Scientist: What surface of the target does the binder cover?

Colleague: A largely hydrophobic one on the Coenzyme Q-binding protein COQ10 START domain-containing protein from bacteria, where helices and loops border a set of strands. The structures and binding changes here all come from computer prediction, with nothing measured in a lab.

Scientist: The target sequence is: MAKAEYSQTVDVPLEKFFDTIVGYENYPQFVEGCKKVEVERKAAGHAVVKYHVSMMKDLWYRLEQTEDRASGKMSWKLIDSDTLKSNVGEWTLKPGKNPNQTDIDYKLDIEFNIPVPGFILSKLVKGSLPAMVKSFEKFAKTGK

The starting minibinder, with three helices and a short tail, is: DDEKAELRKEFEEVIRSYEKRIREAEKELKNSGSSDPEAEKRLKELIEAYLIFKDFFQALEKTDLDSFFSSFSPLFL

Predicted structure:
């Protein structure tokens, strides 16, 4: 099991960045390795999302997503996966220093089906988050 | 540089640990002289984990550290 937290300011207004992180259907357009996303919208602020990704092999995981726009939070937990044993996380968005910026906090608690040492897994998560956030920021700004 | 070298060393230590555990599990299974489905399953899982870590190590050797980390982003969506 590994826990990671990452914080950054992005040059995107809060509502627009929130739209980007809950726009799961768009992820294959800008997240390298994300092949397909299947979205089932439930009640307001609730979705079940299945991510099909290609890394070293094809894999999938399905998350229950909870969106609370009023608090700037989007959180998830794992429903099932062929690769993950657990996956709980959240984005927290707060207004930045000016209206064109958002302060984000990203938290993740994850474990793989295979025994990955926690210190390795934590480094993989923390090392990947800056690039991931950059791709979301770029898509929010440019649609690409 | 120093971060990549440290990560490489950590991966090598994990790989060696799996190699040792696999050798021990194979020896025990061979010495038993009997079929043990749970032991065979555990050995198969050890080998699978070992091969995955070997793939991680090879990827780390081929790319810069930033590219290596970013390849994991799709797992953390």
């Amino acid at each position: 099991m590994a826990k990671a937290e990452y914080s950054q300011t992005v040059d995107v207004p809060l509502e627009k960045f929130f739209d980007t992180i809950v726009g799961y259907e768009n992820y294959p357009q800008f997240v390298e390795g994300c092949k397909k996303v299947e979205v089932e919208r439930k009640a307001a602020g609730h979705a079940v999302v299945k991510y099909h990704v290609s890394m070293m092999k094809d894999l999938w995981y399905r998350l229950e997503q909870t969106e609370d726009r009023a608090s700037g939070k989007m959180s998830w937990k794992l429903i099932d996966s062929d690769t993950l044993k657990s996956n709980v996380g959240e984005w927290t968005l707060k207004p930045g220093k000016n209206p064109n910026q958002t302060d984000i906090d990203y938290k993740l608690d994850i474990e793989f089906n295979i025994p990955v040492p926690g210190f390795i897994l934590s480094k993989l998560v923390k090392g990947s988050l800056p690039a991931m956030v950059k791709s979301f920021e770029k898509f929010a700004k440019t649609g690409k | 540089d120093d971060e990549k070298a440290e990560l490489r060393k950590e991966f090598e230590e994990v790989i060696r640990s799996y190699e040792k555990r696999i050798r021990e599990a194979e020896k025990e299974l061979k010495n038993s002289g009997s079929s043990d489905p749970e032991a065979e399953k555990r050995l198969k899982e050890l080998i699978e984990a070992y091969l995955i870590f070997k793939d991680f190590f090879q990827a780390l050797e081929k790319t810069d550290l930033d590219s290596f980390f970013s390849s994991f982003s799709p797992l953390f969506l």

Each trial changes the binder and is compared with the parent sequence, the best design so far. The first makes Glu48His and Phe53Ala. Glu48 grazes target Lys57, and Phe53 rests on target Val116 and Pro117. What's the predicted binding outcome?

Colleague: A large reduction. His48 reaches target Ile114 and Pro115, but Ala53 only brushes Ile120. Removing the ring probably leaves a hydrophobic gap, though either change could contribute.

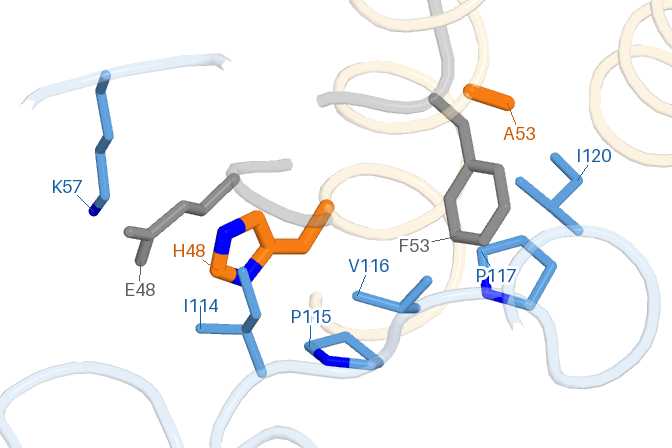
Phe53Ala and Glu48His near target Ile114, Pro115 and Val116, with old side chains gray, new ones orange and target residues blue. Throughout, dashed lines are the polar contacts of just the one model drawn; the description keeps to bonds found in a majority of the models.

Scientist: Phe72 touches target Met55 and Leu124, while Leu75 touches target Met55, Leu59 and Phe112. Are Phe72Ile and Leu75Phe likely to reinforce the interaction?

Colleague: No, they likely undermine it badly. Both keep their partners, but binder Leu77 loses its backbone hydrogen bond to target Tyr61. The altered shapes may unseat the tail.

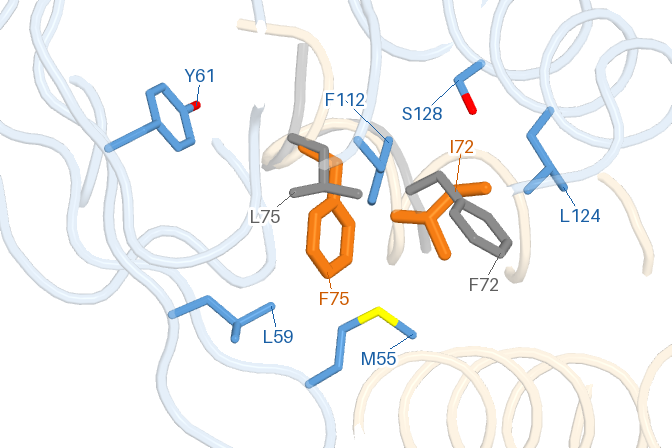
Leu75Phe and Phe72Ile near target Met55, Leu59, Phe112 and Leu124.

Scientist: Ile52 contacts target Ile114, and Leu77 nestles among target Tyr27, Val31, Cys34, Tyr51, Met132 and Phe136. Is the predicted effect of Ile52Met and Leu77Trp on affinity positive, negative or null?

Colleague: Strongly negative. Met52 keeps its contact, but Trp77 loses target Cys34, Met132 and Phe136, and its backbone bonds to Tyr106 instead of Tyr61. Tryptophan may be too bulky for leucine's pocket.

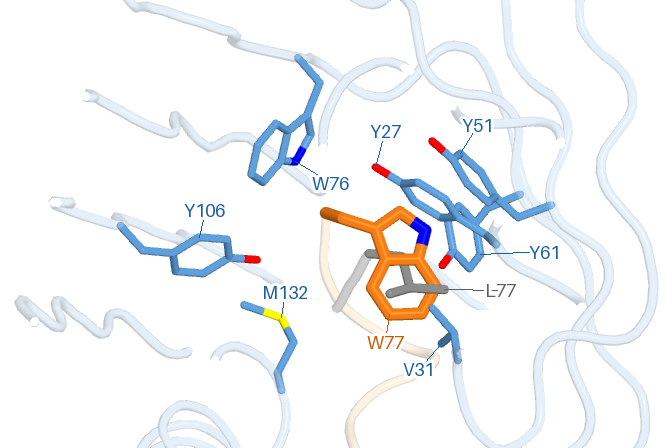
Leu77Trp near target Tyr27, Val31, Tyr51 and Tyr106.

Scientist: Leu7 skims target Lys123, and Tyr18 hydrogen-bonds to the backbone of target Pro115. What outcome is expected from Leu7Ala and Tyr18Phe?

Colleague: A large reduction. The binder can't be placed reliably, so its contacts are uncertain. Phenylalanine lacks tyrosine's hydrogen-bonding hydroxyl, a plausible cause, but trimming Leu7 could also matter.

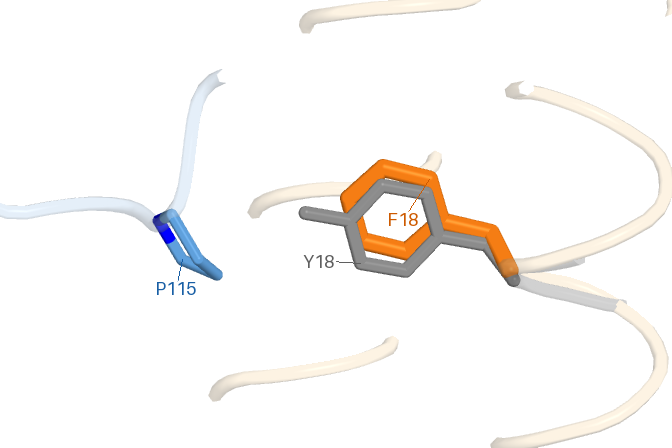
Tyr18Phe beside target Pro115, with the variant overlaid on the parent's pose.

Scientist: Val14 lies against target Pro117 and Ile120, and Phe72 against target Met55 and Leu124. Are Val14Tyr and Phe72Tyr likely to strengthen the interaction?

Colleague: No, they likely weaken it severely. Again there's no trustworthy binding position. Both add bulk and a hydroxyl at nonpolar contacts, which might not accommodate them.

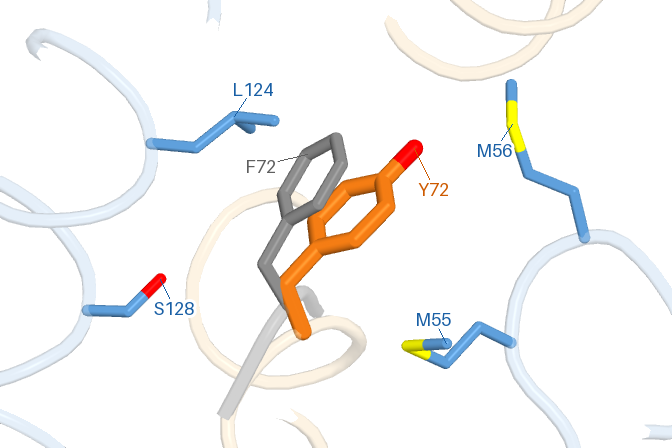
Phe72Tyr near target Met55, Met56 and Leu124.

Scientist: What about Ile52Tyr and Ala59Ile? Ile52 touches target Ile114, and Ala59 hardly reaches target Met56. Is the modelled effect positive, negative or null?

Colleague: Null, so the parent sequence stays. Tyr52 adds contact with target Met56 and a hydrogen bond to Lys57, and Ile59 also meets Met56. This edge seems to accept larger residues without rewarding them.

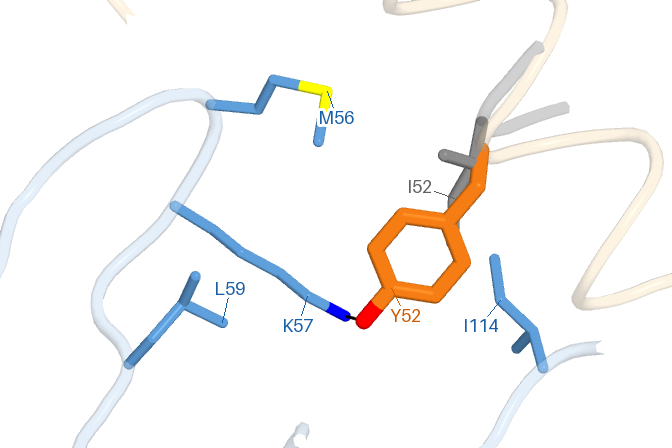
Ile52Tyr near target Met56, Lys57 and Ile114.

Scientist: Phe69 covers target Leu124 and Gly127, and Leu75 sits among target Met55, Leu59 and Phe112. What's the predicted outcome of Phe69Ala and Leu75Pro?

Colleague: A large reduction, with no dependable picture of the complex. Alanine removes a broad hydrophobic face, and proline constrains the backbone just before the tail. Either could be responsible.

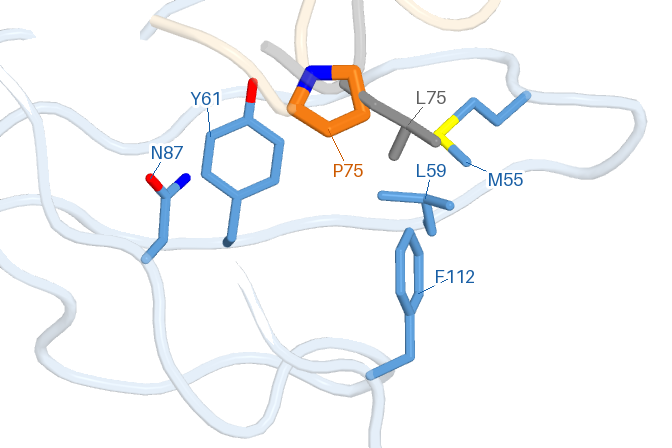
Leu75Pro near target Met55, Leu59 and Phe112.

Scientist: Binder Phe56 leans on target Met56, and Phe69 on target Leu124 and Gly127. Are Phe56Asn and Phe69Tyr likely to reinforce binding?

Colleague: No, they likely undermine it. Asn56 hydrogen-bonds to the backbone of target Met56 and Tyr69 adds Ser128, but binder Glu10 loses its salt bridge to target Lys123. A small polar residue may cover methionine less well than a ring.

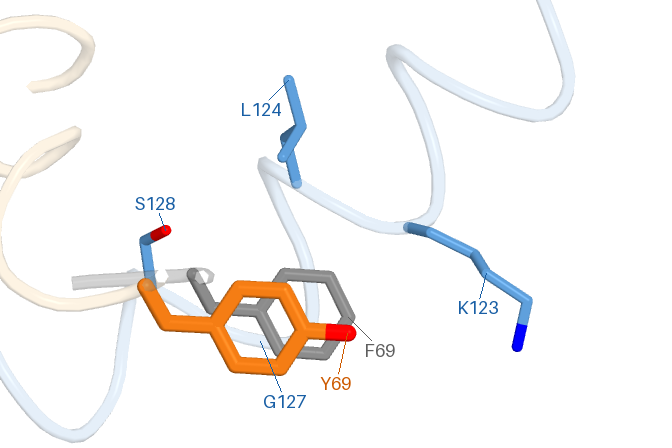
Phe69Tyr near target Leu124, Gly127 and Ser128.

Scientist: Now pair Phe69Tyr, at that same site, with Glu10Asp. Glu10 touches target Phe119 and forms the salt bridge with Lys123. Is the predicted effect on affinity positive, negative or null?

Colleague: Positive, and both changes enter the parent sequence. The shorter Asp10 keeps the bridge and target Phe119, Tyr69 keeps Leu124 and Gly127, and binder Phe11 gains target Leu124. Neither change can be credited alone, but the result casts suspicion on Asn56 in the previous trial.

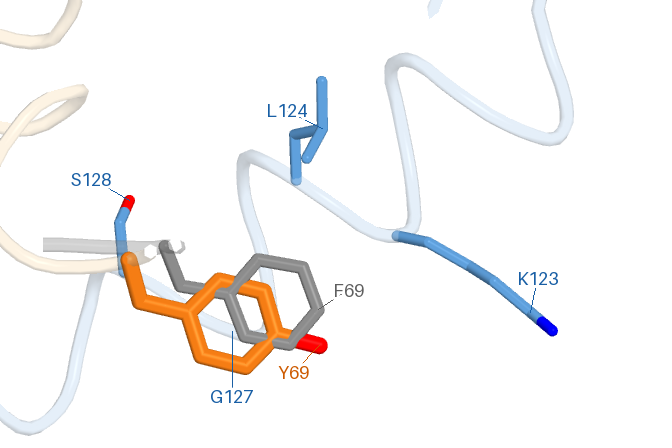
Phe69Tyr near target Lys123, Leu124 and Gly127.

Scientist: In this parent, Phe53 contacts target Val116 and Ile120, and Phe72 contacts target Met55 and Leu124. What's the expected outcome of Phe53Ile and Phe72Leu?

Colleague: A reduction. Leu72 keeps its partners, while Ile53 trades both of its own for target Pro117. These smaller side chains probably fill the space less fully than rings.

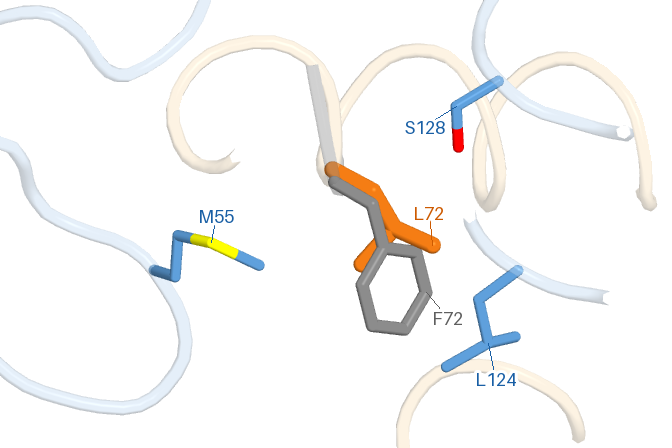
Phe72Leu near target Met55, Leu124 and Ser128.

Scientist: Tyr69 lies over target Leu124 and Gly127, and Ser71 grazes target Glu32 and Met55. Are Tyr69Phe and Ser71Asn likely to reinforce the interaction?

Colleague: No, they likely undermine it. Phe69 adds a backbone hydrogen bond to target Ser128, Asn71 only brushes Met55, and binder Phe11 loses target Leu124. That suggests a preference for tyrosine, although Asn71 clouds the comparison.

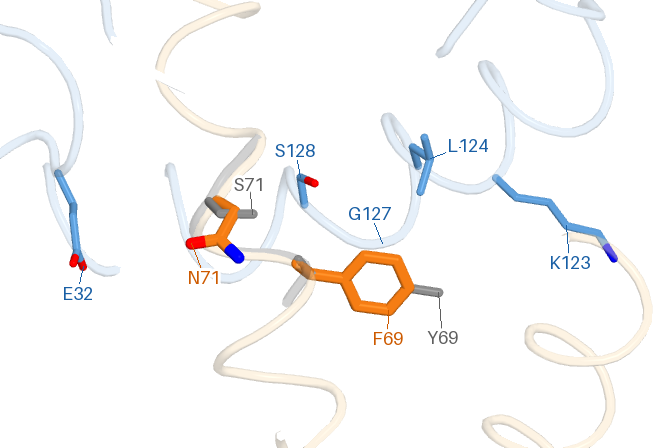
Tyr69Phe and Ser71Asn near target Glu32, Leu124, Gly127 and Ser128.

Scientist: Phe11 touches target Leu124, and Ser73 touches target Met132. Is the computed effect of Phe11Leu and Ser73Val positive, negative or null?

Colleague: Positive, and both join the parent sequence. Leu11 meets target Ile120, Val73 spans Ala131 and Met132, and binder Glu6 and Leu7 now engage target Lys123. Valine plausibly suits that nonpolar patch better than serine, while leucine may let the first helix settle differently.

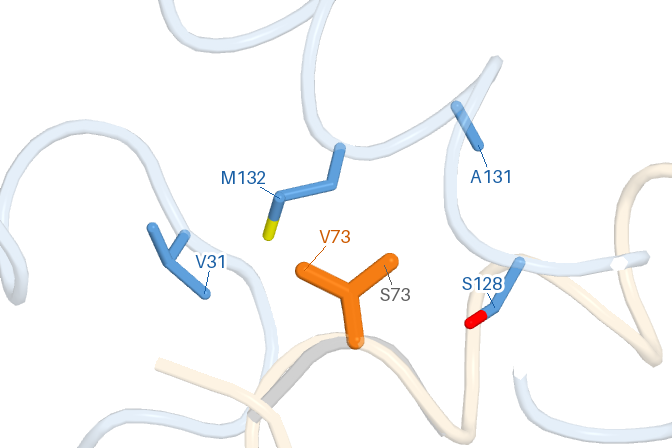
Ser73Val near target Ala131 and Met132.

Scientist: Glu6 has a salt bridge to target Lys123, and Leu75 still touches target Met55, Leu59 and Phe112. What's the predicted outcome of Glu6Asp and Leu75Phe?

Colleague: A reduction. Asp6 loses the bridge, presumably because it's too short. Phe75 keeps the same partners, but this is its second losing variant, so it may fit them less well.

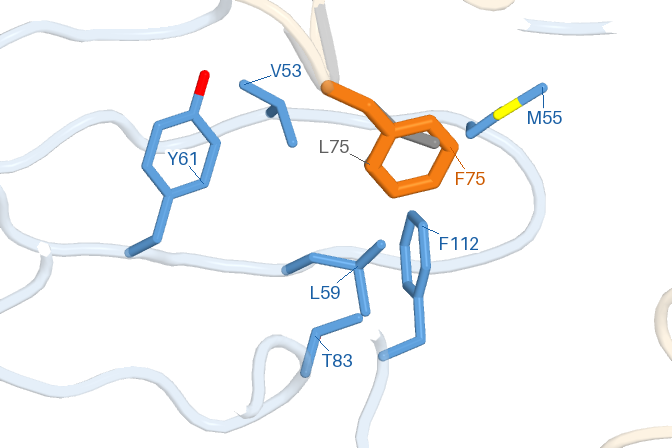
Leu75Phe near target Met55, Leu59 and Phe112.

Scientist: Ile52 now contacts target Met56, and Ser70 lightly touches target Ala131. Are Ile52Phe and Ser70Arg likely to strengthen binding?

Colleague: No, they likely weaken it greatly. Phe52 adds target Phe112 and Ile114, and Arg70 forms a salt bridge with Glu32, yet binder Val14 loses target Phe119 and Ile120. Since tyrosine was tolerated at 52, Arg70 may be pulling the binder out of position.

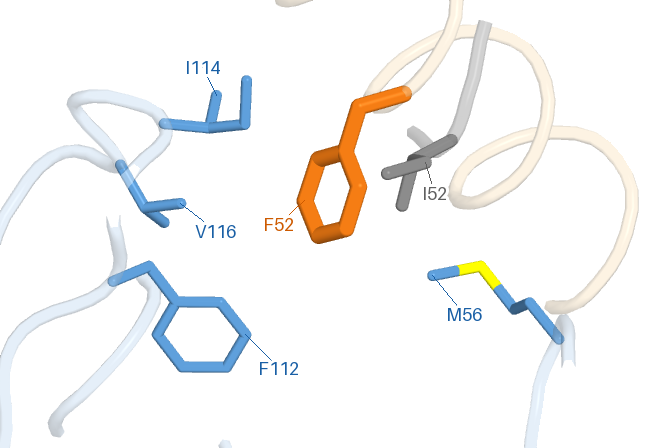
Ile52Phe near target Met56, Phe112 and Ile114.

Scientist: Take Phe53Tyr and Tyr69Trp. Phe53 rests on target Val116 and Ile120, and Tyr69 on target Leu124 and Gly127. Is the predicted effect positive, negative or null?

Colleague: Strongly negative. Tyr53 exchanges its hydrophobic contacts for a hydrogen bond to the backbone of target Pro115, and Trp69 extends to Lys123. Binder Val14 loses target Pro117 and Ile120, so the enlarged side chains may displace the first helix.

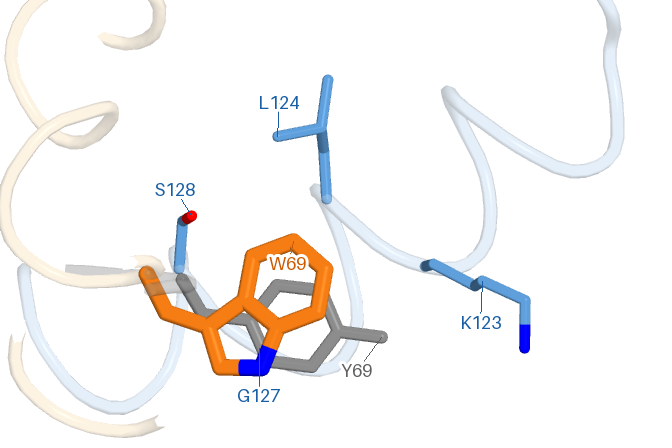
Tyr69Trp near target Lys123, Leu124 and Gly127.

Scientist: Phe76 sits among target Leu108, Ile110, Val125 and Ser128, with a backbone hydrogen bond to Tyr106. What outcome is expected from Phe76Arg, together with Tyr69Gln over target Leu124 and Gly127?

Colleague: A large reduction. Arg76 touches only target Tyr106, and Gln69 only Gly127. Both give up hydrophobic contacts, and a charge is probably ill suited to the greasy pocket around Phe76.

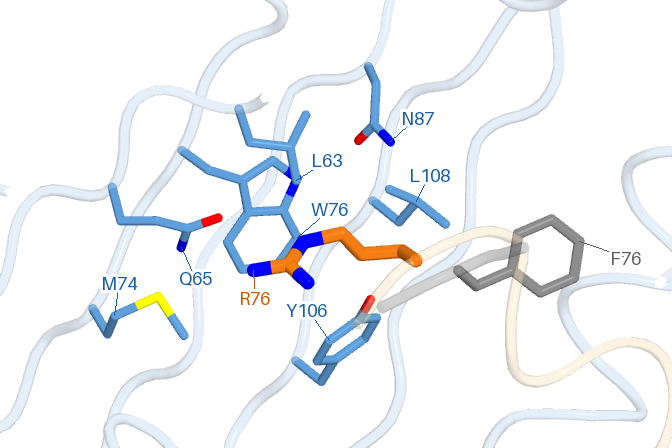
Phe76Arg near target Tyr106 and Leu108.

Scientist: Neither Lys30 nor Ala59 has a lasting contact with the target in this parent. Are Lys30Arg and Ala59Leu likely to reinforce the interaction?

Colleague: No, they likely leave it as is, and neither is kept. Arg30 stays clear of the target, Leu59 reaches target Met56, and binder Glu6 loses its salt bridge. As with isoleucine, extra bulk at 59 seems to matter little.

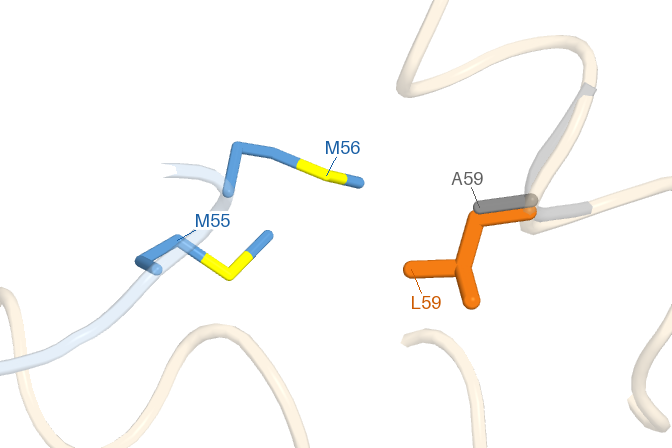
Ala59Leu near target Met55 and Met56.

Scientist: Binder Phe56 covers target Met55 and Met56, and Leu75 contacts target Met55, Leu59 and Phe112. Is the modelled effect of Phe56Val and Leu75His positive, negative or null?

Colleague: Negative. Val56 keeps only target Met56, while His75 moves to Val31, Glu32 and Met132. Both leave target Met55, and the more polar histidine probably suits leucine's hydrophobic site poorly.

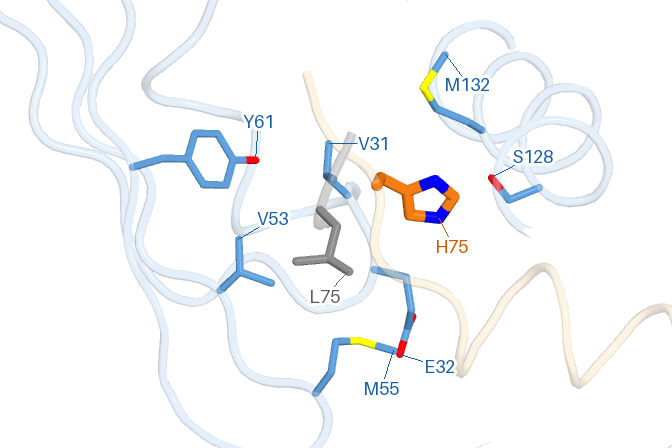
Leu75His near target Val31, Glu32, Met55 and Met132.

Scientist: With Phe53 on target Val116 and Ile120, and Phe72 on target Met55 and Leu124, what's the predicted outcome of Phe53Ala and Phe72Leu?

Colleague: A large reduction. Leu72 keeps its partners, but Ala53 has no stable contact. The drop is steeper than with Ile53 and Leu72, suggesting that hydrophobic bulk at 53 matters, although the parents differ.

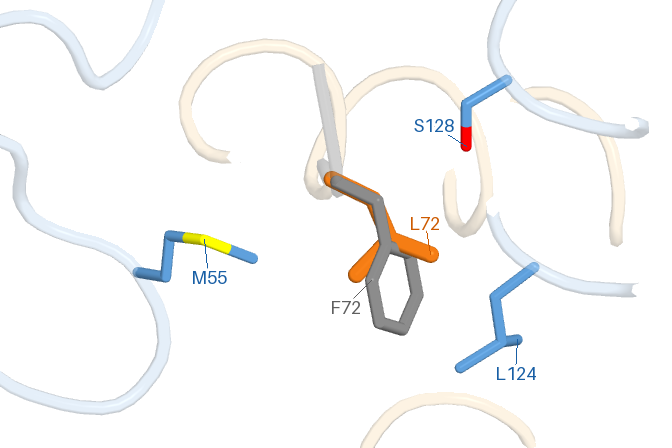
Phe72Leu near target Met55, Leu124 and Ser128.

Scientist: Which design is best overall?

Colleague: The one carrying Glu10Asp, Phe11Leu, Phe69Tyr and Ser73Val. It is predicted to bind far better than the start, with a confidently modelled interface. Its sequence is: DDEKAELRKDLEEVIRSYEKRIREAEKELKNSGSSDPEAEKRLKELIEAYLIFKDFFQALEKTDLDSFYSSFVPLFL

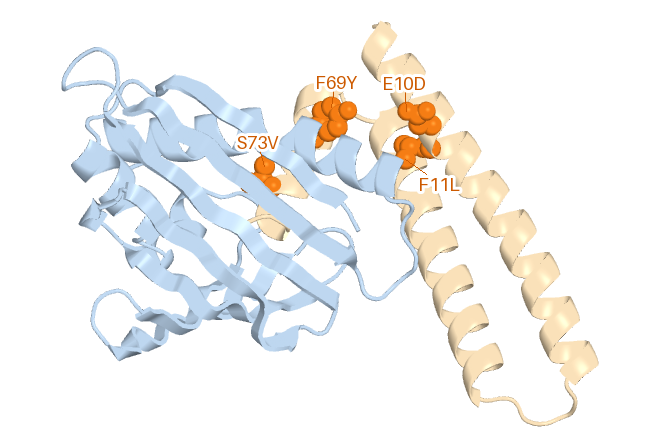
The final complex, with the target pale blue, the binder pale orange and the side chains that differ from the start as orange spheres.

Scientist: So what does this target want from a binder?

Colleague: The predictions favor a closely fitted hydrophobic end, though the paired changes make each preference an inference. Binder Leu75, Phe76 and Leu77 fill nonpolar sites around target Phe112, Leu108 and Tyr27 respectively, while the binder's backbone hydrogen-bonds to target Tyr61 and Tyr106.

They also favor phenylalanines at binder positions 53, 56 and 72, covering target Val116, Ile120, Met55, Met56 and Leu124, with tyrosine at 69 and valine at 73 along the target helix. On the binder's first helix, the favored set is Leu11 and Val14 against target Ile120, Tyr18 bonding to the backbone of target Pro115, and acidic residues at 6 and 10 facing target Lys123. Binder positions 30 and 59 appear tolerant.

The predictions argue against shrinking the aromatic anchors, adding a hydroxyl to Phe53 or Phe72, putting tryptophan at 69 or 77, or introducing polar or charged side chains at 75 and 76. Extra contacts at the rim bring little predicted benefit, especially when the central packing shifts to make them.